Q: What is the starting design, and what is it up against?

A: It is a 78-residue helical minibinder, and the target is a bacterial ester cyclase. Structures are computed rather than measured, and every verdict on binding is a prediction drawn from the modeled interface.

Target sequence: MSSKKIVVQRAVMEIFNKKNLAAIDDFISENIVDHSAPEGLPAGIEGYRMKVTAFVEAFPDLNISYSHQIAEGDMVAGRFTLTGTHKGDFGGIAATGKKISVTGHDQLRVKEEKIAEHWVEMDMLGMMQQLGVIATA

Starting binder: ERITAKEFLDLVFRYAPKDSPFVREILRAIYEQAGGDEEKLRKALLSFMIFFGPEVFPADRPEFRELYEAFRRFLRQR

Predicted structure:
């Protein structure tokens, strides 16, 4: 159903692109399983909120847009482009003022109009090169 | 039990790959940029673990169990 893709697109728009962190309660299941979070981070929506907050603080103009999305059953998978300007701490790297544009892929399970499971992989090498932390080839 | 941000940093350094100067460089910069400010160090280390931890320290490897137990203690001391 195309509605699950729309849930994901709206969640990204509100939470990440608009930085409306209150919308986390509207789009994210309390018991979300985030497979890309570090072990030990609080389970569920609390750990998710910590990750989003860190990300938005690092890139206040963060923007995520999907180029491709597919859905089957309750799963949505997508290819996105993430852009932003590095104006806060990211991964322990102090603000560089540099712009990034990298791609990534996510998988999300949508239940009852909320994201219940989350996987993400992102071009971290490309990001580090754009931030000037790693030399370009 | 409690763990200071500096103690947690030292533990993260101990587990960081010896042949990965990138990771060690980030950890060194985290320490230097904090300038003795405990809260700055905590915030930077949290961000490091959030964005680099899963890839650098795969949780399915038993050698990282001590690190992640310390991370849980570190988080409780906000």
């Amino acid at each position: 159903m195309s509605s699950k893709k729309i849930v994901v697109q709206r969640a990204v728009m509100e939470i990440f692109n608009k930085k409306n962190l209150a919308a986390i309660d509207d789009f994210i299941s309390e018991n979300i399983v985030d497979h890309s979070a570090p072990e030990g981070l609080p389970a569920g929506i609390e750990g998710y909120r910590m990750k989003v907050t860190a990300f938005v603080e690092a890139f206040p103009d963060l923007n995520i847009s999907y180029s491709h999305q597919i859905a089957e059953g309750d799963m949505v998978a997508g290819r996105f482009t993430l852009t932003g300007t590095h104006k806060g701490d990211f991964g322990g790297i102090a603000a560089t003022g540099k712009k990034i544009s990298v791609t990534g892929h996510d998988q999300l399970r949508v239940k009852e109009e909320k994201i219940a499971e989350h996987w993400v992989e992102m071009d971290m090498l490309g990001m580090m090169q754009q931030l000037g932390v790693i030399a370009t080839a | 039990e409690r763990i200071t941000a500096k103690e947690f940093l030292d533990l993260v350094f101990r587990y960081a790959p010896k042949d990965s100067p990138f990771v060690r460089e980030i950890l060194r910069a985290i320490y230097e940029q904090a300038g003795g400010d405990e809260e700055k160090l905590r915030k930077a280390l949290l961000s490091f673990m959030i964005f680099f931890g899963p890839e650098v320290f795969p949780a399915d490897r038993p050698e990282f169990r001590e690190l992640y137990e310390a991370f849980r203690r570190f988080l409780r001391q906000r």

Q: How does it sit?

A: Binder helix 3 lies in the middle, with Phe51 against target Ala54, Phe55, Phe90 and Gly91, and Phe52 reaching target Met124 and Met128. Helix 2 covers the target's Gly92, Ile93, Val133 and Ile134, while helix 4 follows its loop from Pro38 to Leu41. Each round changes the template, the best design so far.

Q: Round 1 makes I50Q+R72Y. What happens?

A: Predicted affinity decreases. On helix 3, Ile50 rests against target Lys51, whereas glutamine lies against Leu41. On helix 4, tyrosine turns Arg72's salt bridge with target Glu39 into a hydrogen bond. Losing either the nonpolar contact or the charge pair could be responsible.

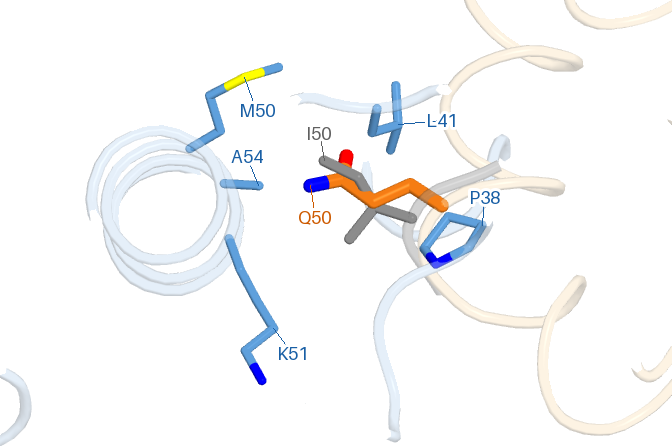
I50Q near target Leu41 and Lys51, with the old side chain gray, the new one orange and target residues blue. Throughout, dashed lines are the polar contacts of just the one model drawn; the description keeps to bonds found in a majority of the models.

Q: What about F51I+L75R in round 2?

A: Predicted binding is about the same, so the template stays. Isoleucine keeps Phe51's contacts with target Phe55, Phe90 and Gly91 but misses Ala54. On helix 4, arginine still touches target Leu41, adding Pro42 and a hydrogen bond to the Gly40 backbone. Both may be neutral, or they may cancel.

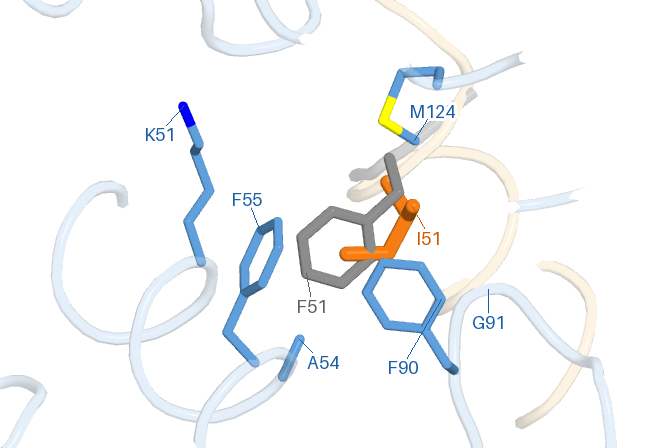
F51I beside target Ala54, Phe55, Phe90 and Gly91.

Q: Round 3 combines Q33M+I50V+F52I+L75W. How does it fare?

A: Predicted affinity decreases sharply, and no reliable pose emerges. In the template, binder Gln33 grazes the target, while Ile50, Phe52 and Leu75 all make close contact. Shrinking two central side chains and enlarging the one against target Leu41 may spoil the fit, but there are no new contacts to check.

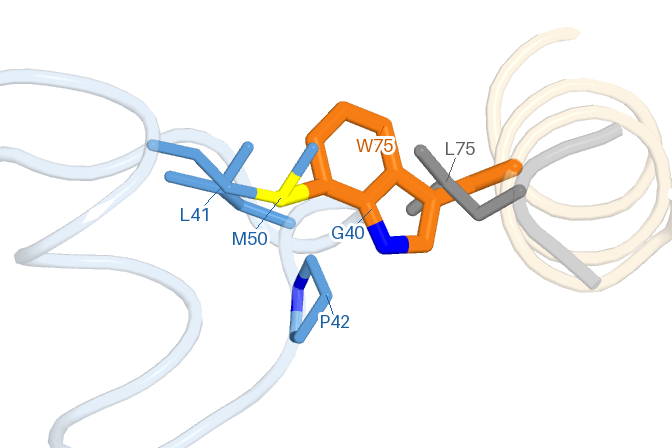
L75W near target Gly40, Leu41 and Pro42.

Q: And round 4, I26L+I50N+F71H+L75H?

A: Predicted binding is much weaker, again without a trustworthy pose. The original residues touch target Ile93, Lys51, Pro38, Gly40 and Leu41. Three nonpolar side chains become more polar, which plausibly suits these surfaces poorly, though no single change can be blamed.

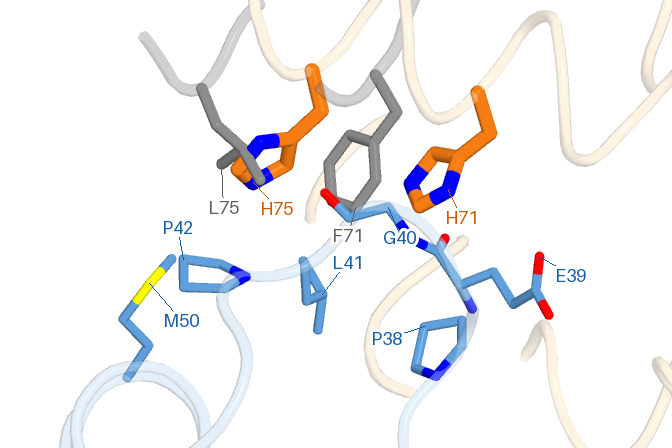
F71H+L75H along the target loop from Pro38 to Pro42.

Q: What does P54L+E55F do in round 5?

A: It weakens predicted binding. Leucine sits against target Pro38, as the helix 3 proline does. Binder Glu55 brushes target Met124, but phenylalanine finds no lasting partner. The added nonpolar bulk seems to buy no new contact.

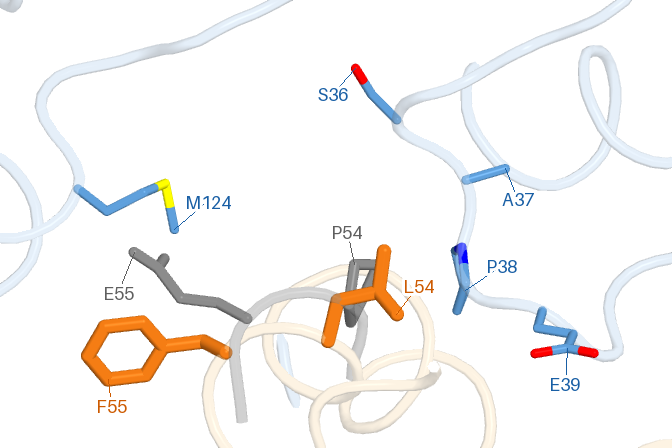
P54L+E55F near target Pro38 and Met124.

Q: Round 6 brings S20A+E25Q+P54A+Y68G. What is the result?

A: Predicted affinity increases, and this becomes the template. Binder positions 20 and 25 have no steady target contact before or after. Alanine keeps Pro54's contact with target Pro38, while glycine on helix 4 gives up most of Tyr68's contact with Glu39. Binder Ile50 gains target Ala54. Alanine may suit helix 3 better than proline, but the contacts do not explain the gain.

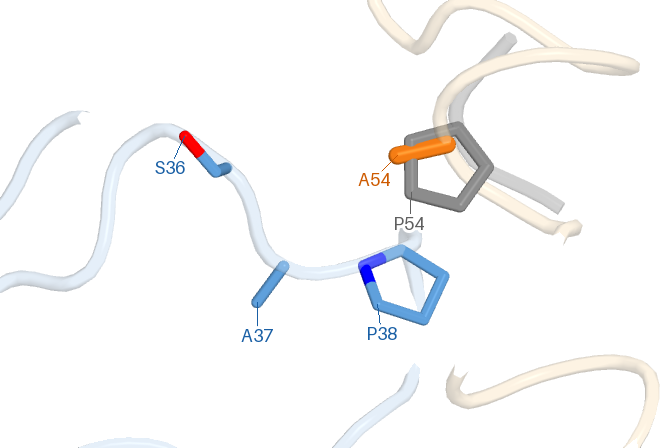
P54A beside target Ser36, Ala37 and Pro38.

Q: How about S47E+F48Q+F51L+A59V in round 7?

A: Predicted binding is far weaker, and the pose shifts. On helix 3, Ser47 hydrogen-bonds to target Asp89, whereas glutamate puts a negative charge beside it, a likely source of repulsion. Binder Leu51 loses target Gly91, although Gln48 bonds to that glycine's backbone. Loop position 59 stays peripheral.

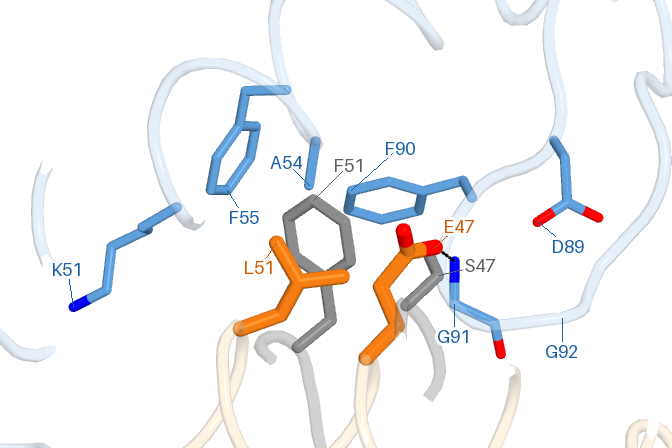
F51L+S47E near target Phe55, Asp89, Phe90 and Gly91.

Q: Round 8 tries Q33R+K43M+F52Y+R72Q. What follows?

A: A large decrease in predicted affinity. Phe52 nestles against target Gly91, Ile93, Met124 and Met128, but tyrosine only skims Gly91 and Met128, perhaps because its hydroxyl is unwelcome there. Binder Gln72 loses the salt bridge to target Glu39, and Arg33 gains a bond to the target's Gly92 backbone. Position 43 has no steady contact either way.

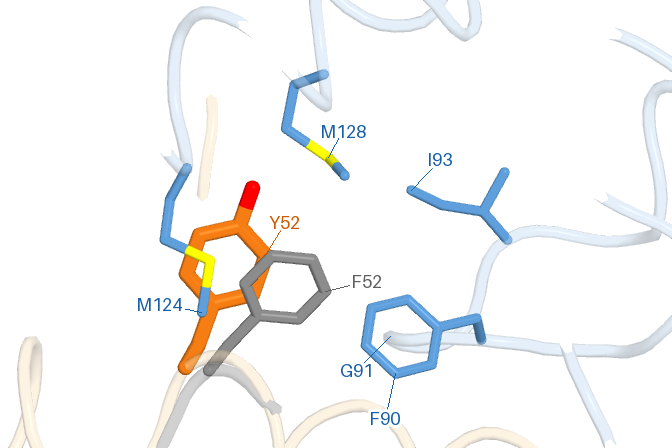
F52Y beside target Gly91, Ile93, Met124 and Met128.

Q: What comes of Q33H+S47A+F48H+F51N in round 9?

A: Predicted binding weakens greatly. Alanine cannot make Ser47's hydrogen bonds, and asparagine loses Phe51's hold on target Ala54 and Phe55. Binder His48 and Asn51 both bond to the target's Gly91 backbone, and His33 reaches target Ala94, but these apparently cannot make up the loss.

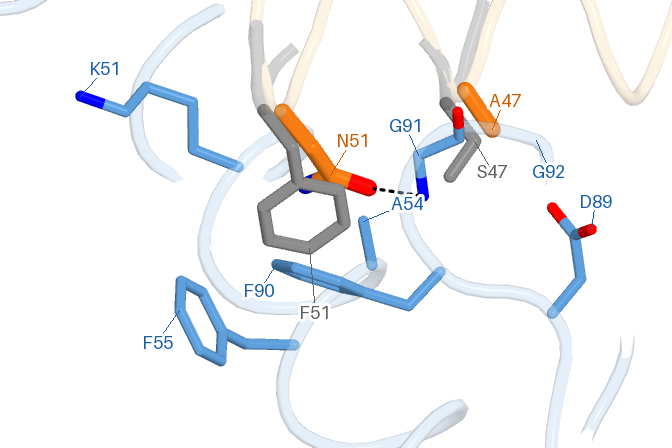
F51N+S47A near target Ala54, Phe55, Asp89 and Gly91.

Q: And K43T+F52A in round 10?

A: Predicted affinity decreases. Threonine gains contact with target Asp89, and binder Ser47 trades its bond to that side chain for backbone bonds. Alanine loses all of Phe52's contacts, so the uncovered patch around target Met124 and Met128 is the likelier cause.

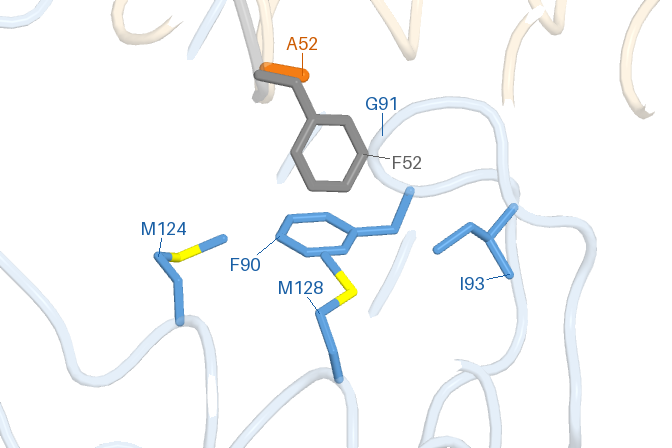
F52A near target Ile93, Met124 and Met128.

Q: Round 11 makes I26S+F71I. How does that go?

A: Predicted binding is much weaker, with no dependable pose. In the template, Ile26 on helix 2 touches target Ile93 and Val133, and Phe71 on helix 4 covers Gly40 and Leu41. Smaller side chains may loosen both flanks or unsettle the binder's own fold.

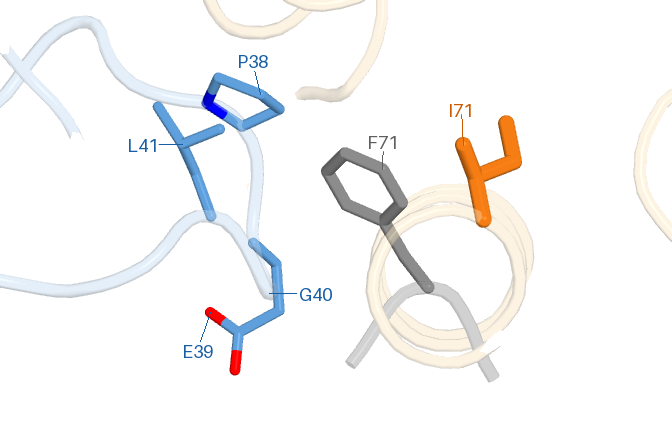
F71I near target Gly40 and Leu41, with the variant laid onto the earlier design's pose.

Q: What about I30T+F48V in round 12?

A: Predicted affinity goes down. Ile30 on helix 2 leans on target Gly92, which threonine hardly reaches. Valine makes firmer contact with target Gly91 than Phe48 does. Less nonpolar cover over this loop could explain the decrease, as could poorer packing within the binder.

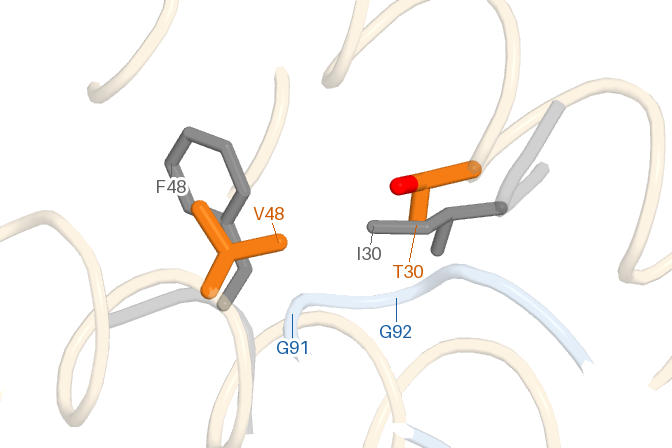
I30T+F48V beside target Gly91 and Gly92.

Q: Round 13 pairs F22M+F51I. What happens?

A: Predicted binding is stronger, and both changes enter the template. On helix 2, methionine keeps Phe22's contact with target Ile134 and adds Met128, perhaps helped by its flexibility. Isoleucine retains all of Phe51's partners, and binder Ser47 gains a bond to the target's Gly92 backbone. F51I also appears in the neutral round 2, so it looks tolerated, but neither change is tested alone.

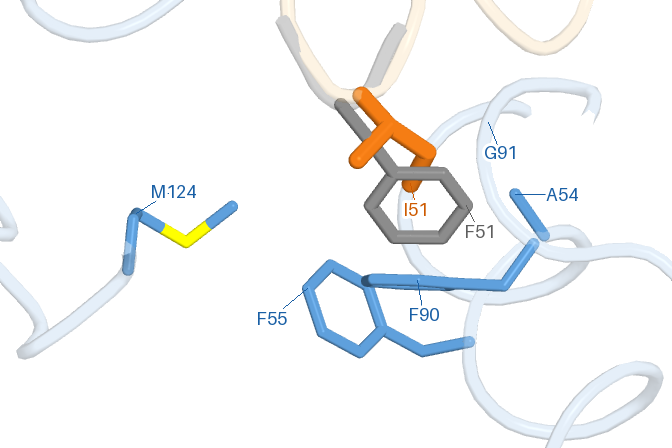
F51I against target Ala54, Phe55, Phe90 and Gly91.

Q: How does M22Y+A44P+S47T+F71W fare in round 14?

A: Predicted affinity decreases steeply. Tyrosine keeps Met22's partners. Threonine still bonds to target Asp89 and Gly92 but loses Ser47's grip on Gly91. Tryptophan gives up Phe71's contact with target Leu41 and bonds to the Glu39 backbone. Proline, which like Ala44 only skims the target, may also distort helix 3.

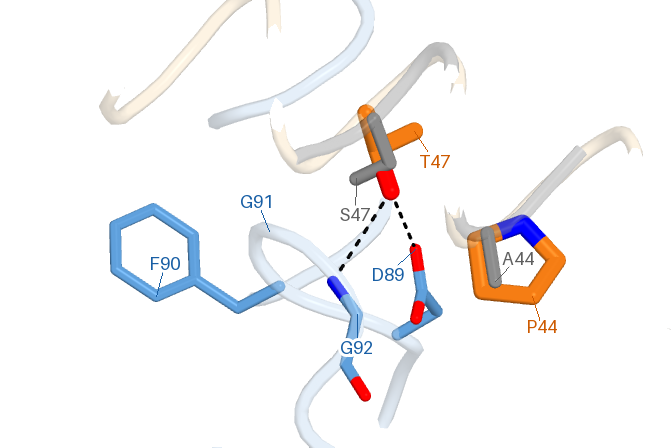
S47T+A44P along the target loop from Asp89 to Gly92.

Q: And round 15, A16L+A29I?

A: Predicted affinity increases, making this the template. Neither alanine has steady target contact, nor does the new loop leucine, and isoleucine on helix 2 only grazes target Val133. The effect may be indirect, through a resettling of helix 2: binder Met22 gains target Leu125, Ile26 trades Val133 for Met128, and Gln33 bonds to the target's Gly92 backbone.

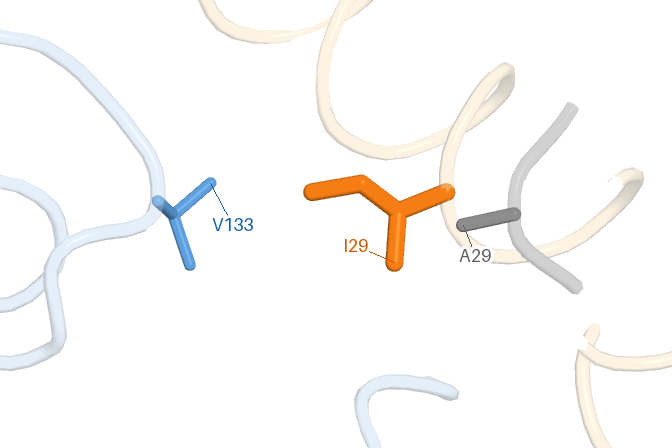
A29I near target Val133.

Q: Round 16 combines A44T+F52M+A54E+A59Y. What is the outcome?

A: Predicted binding is far weaker. Methionine scarcely reaches target Met124 and Met128, where Phe52 sits firmly. Glutamate keeps binder Ala54's contacts with target Ser36, Ala37 and Pro38, but brings a charge with no evident partner. Binder Thr44 gains firmer contact with target Gly92, and Tyr59 stays on Glu39. The lost ring is a plausible cause, though not isolated.

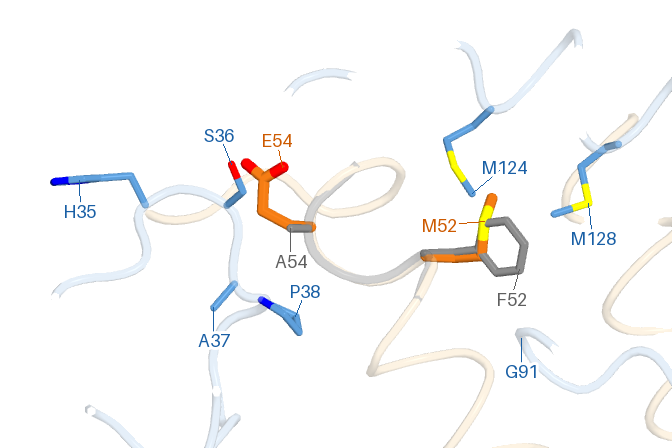
A54E+F52M near target Ser36, Ala37, Pro38, Met124 and Met128.

Q: Which design is best overall?

A: The one from round 15, carrying A16L+S20A+F22M+E25Q+A29I+F51I+P54A+Y68G. Its predicted binding is much stronger than the starting design's, and its interface is modeled with confidence.

Final binder: ERITAKEFLDLVFRYLPKDAPMVRQILRIIYEQAGGDEEKLRKALLSFMIIFGAEVFPADRPEFRELGEAFRRFLRQR

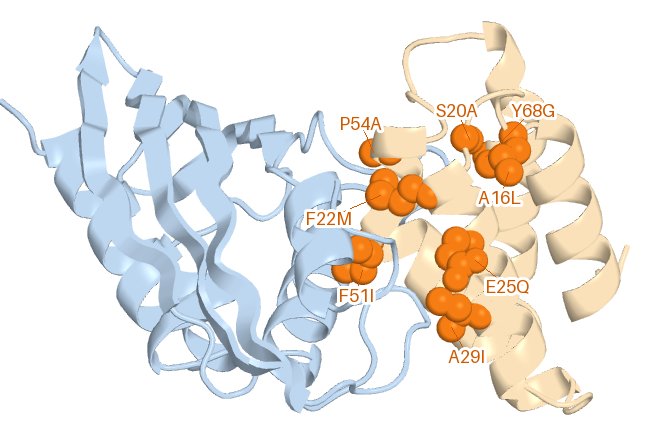
The final complex, with the target pale blue, the binder pale orange and side chains that differ from the start as orange spheres.

Q: What does this target want from a binder?

A: The predictions favor a nonpolar center on helix 3: phenylalanine at binder position 52 against target Met124 and Met128, isoleucine or phenylalanine at 51 against target Phe55 and Phe90, and isoleucine at 50 against target Lys51. Beside them, they favor a small hydrogen-bonding serine at 47 for the target's Asp89 to Gly92 loop, and alanine at 54 against target Pro38.

On the flanks, they favor nonpolar cover: binder Met22, Ile26 and Ile30 over target Leu125, Met128, Ile134, Ile93 and Gly92, and binder Phe71 and Leu75 along the target's Gly40 to Pro42 stretch, though arginine at 75 seems tolerated.

They disfavor replacing binder Phe52, Ser47 or Phe71, placing negative charge beside target Asp89, and trading central nonpolar contacts for polar ones. Since the changes always come in groups, each of these preferences is an inference.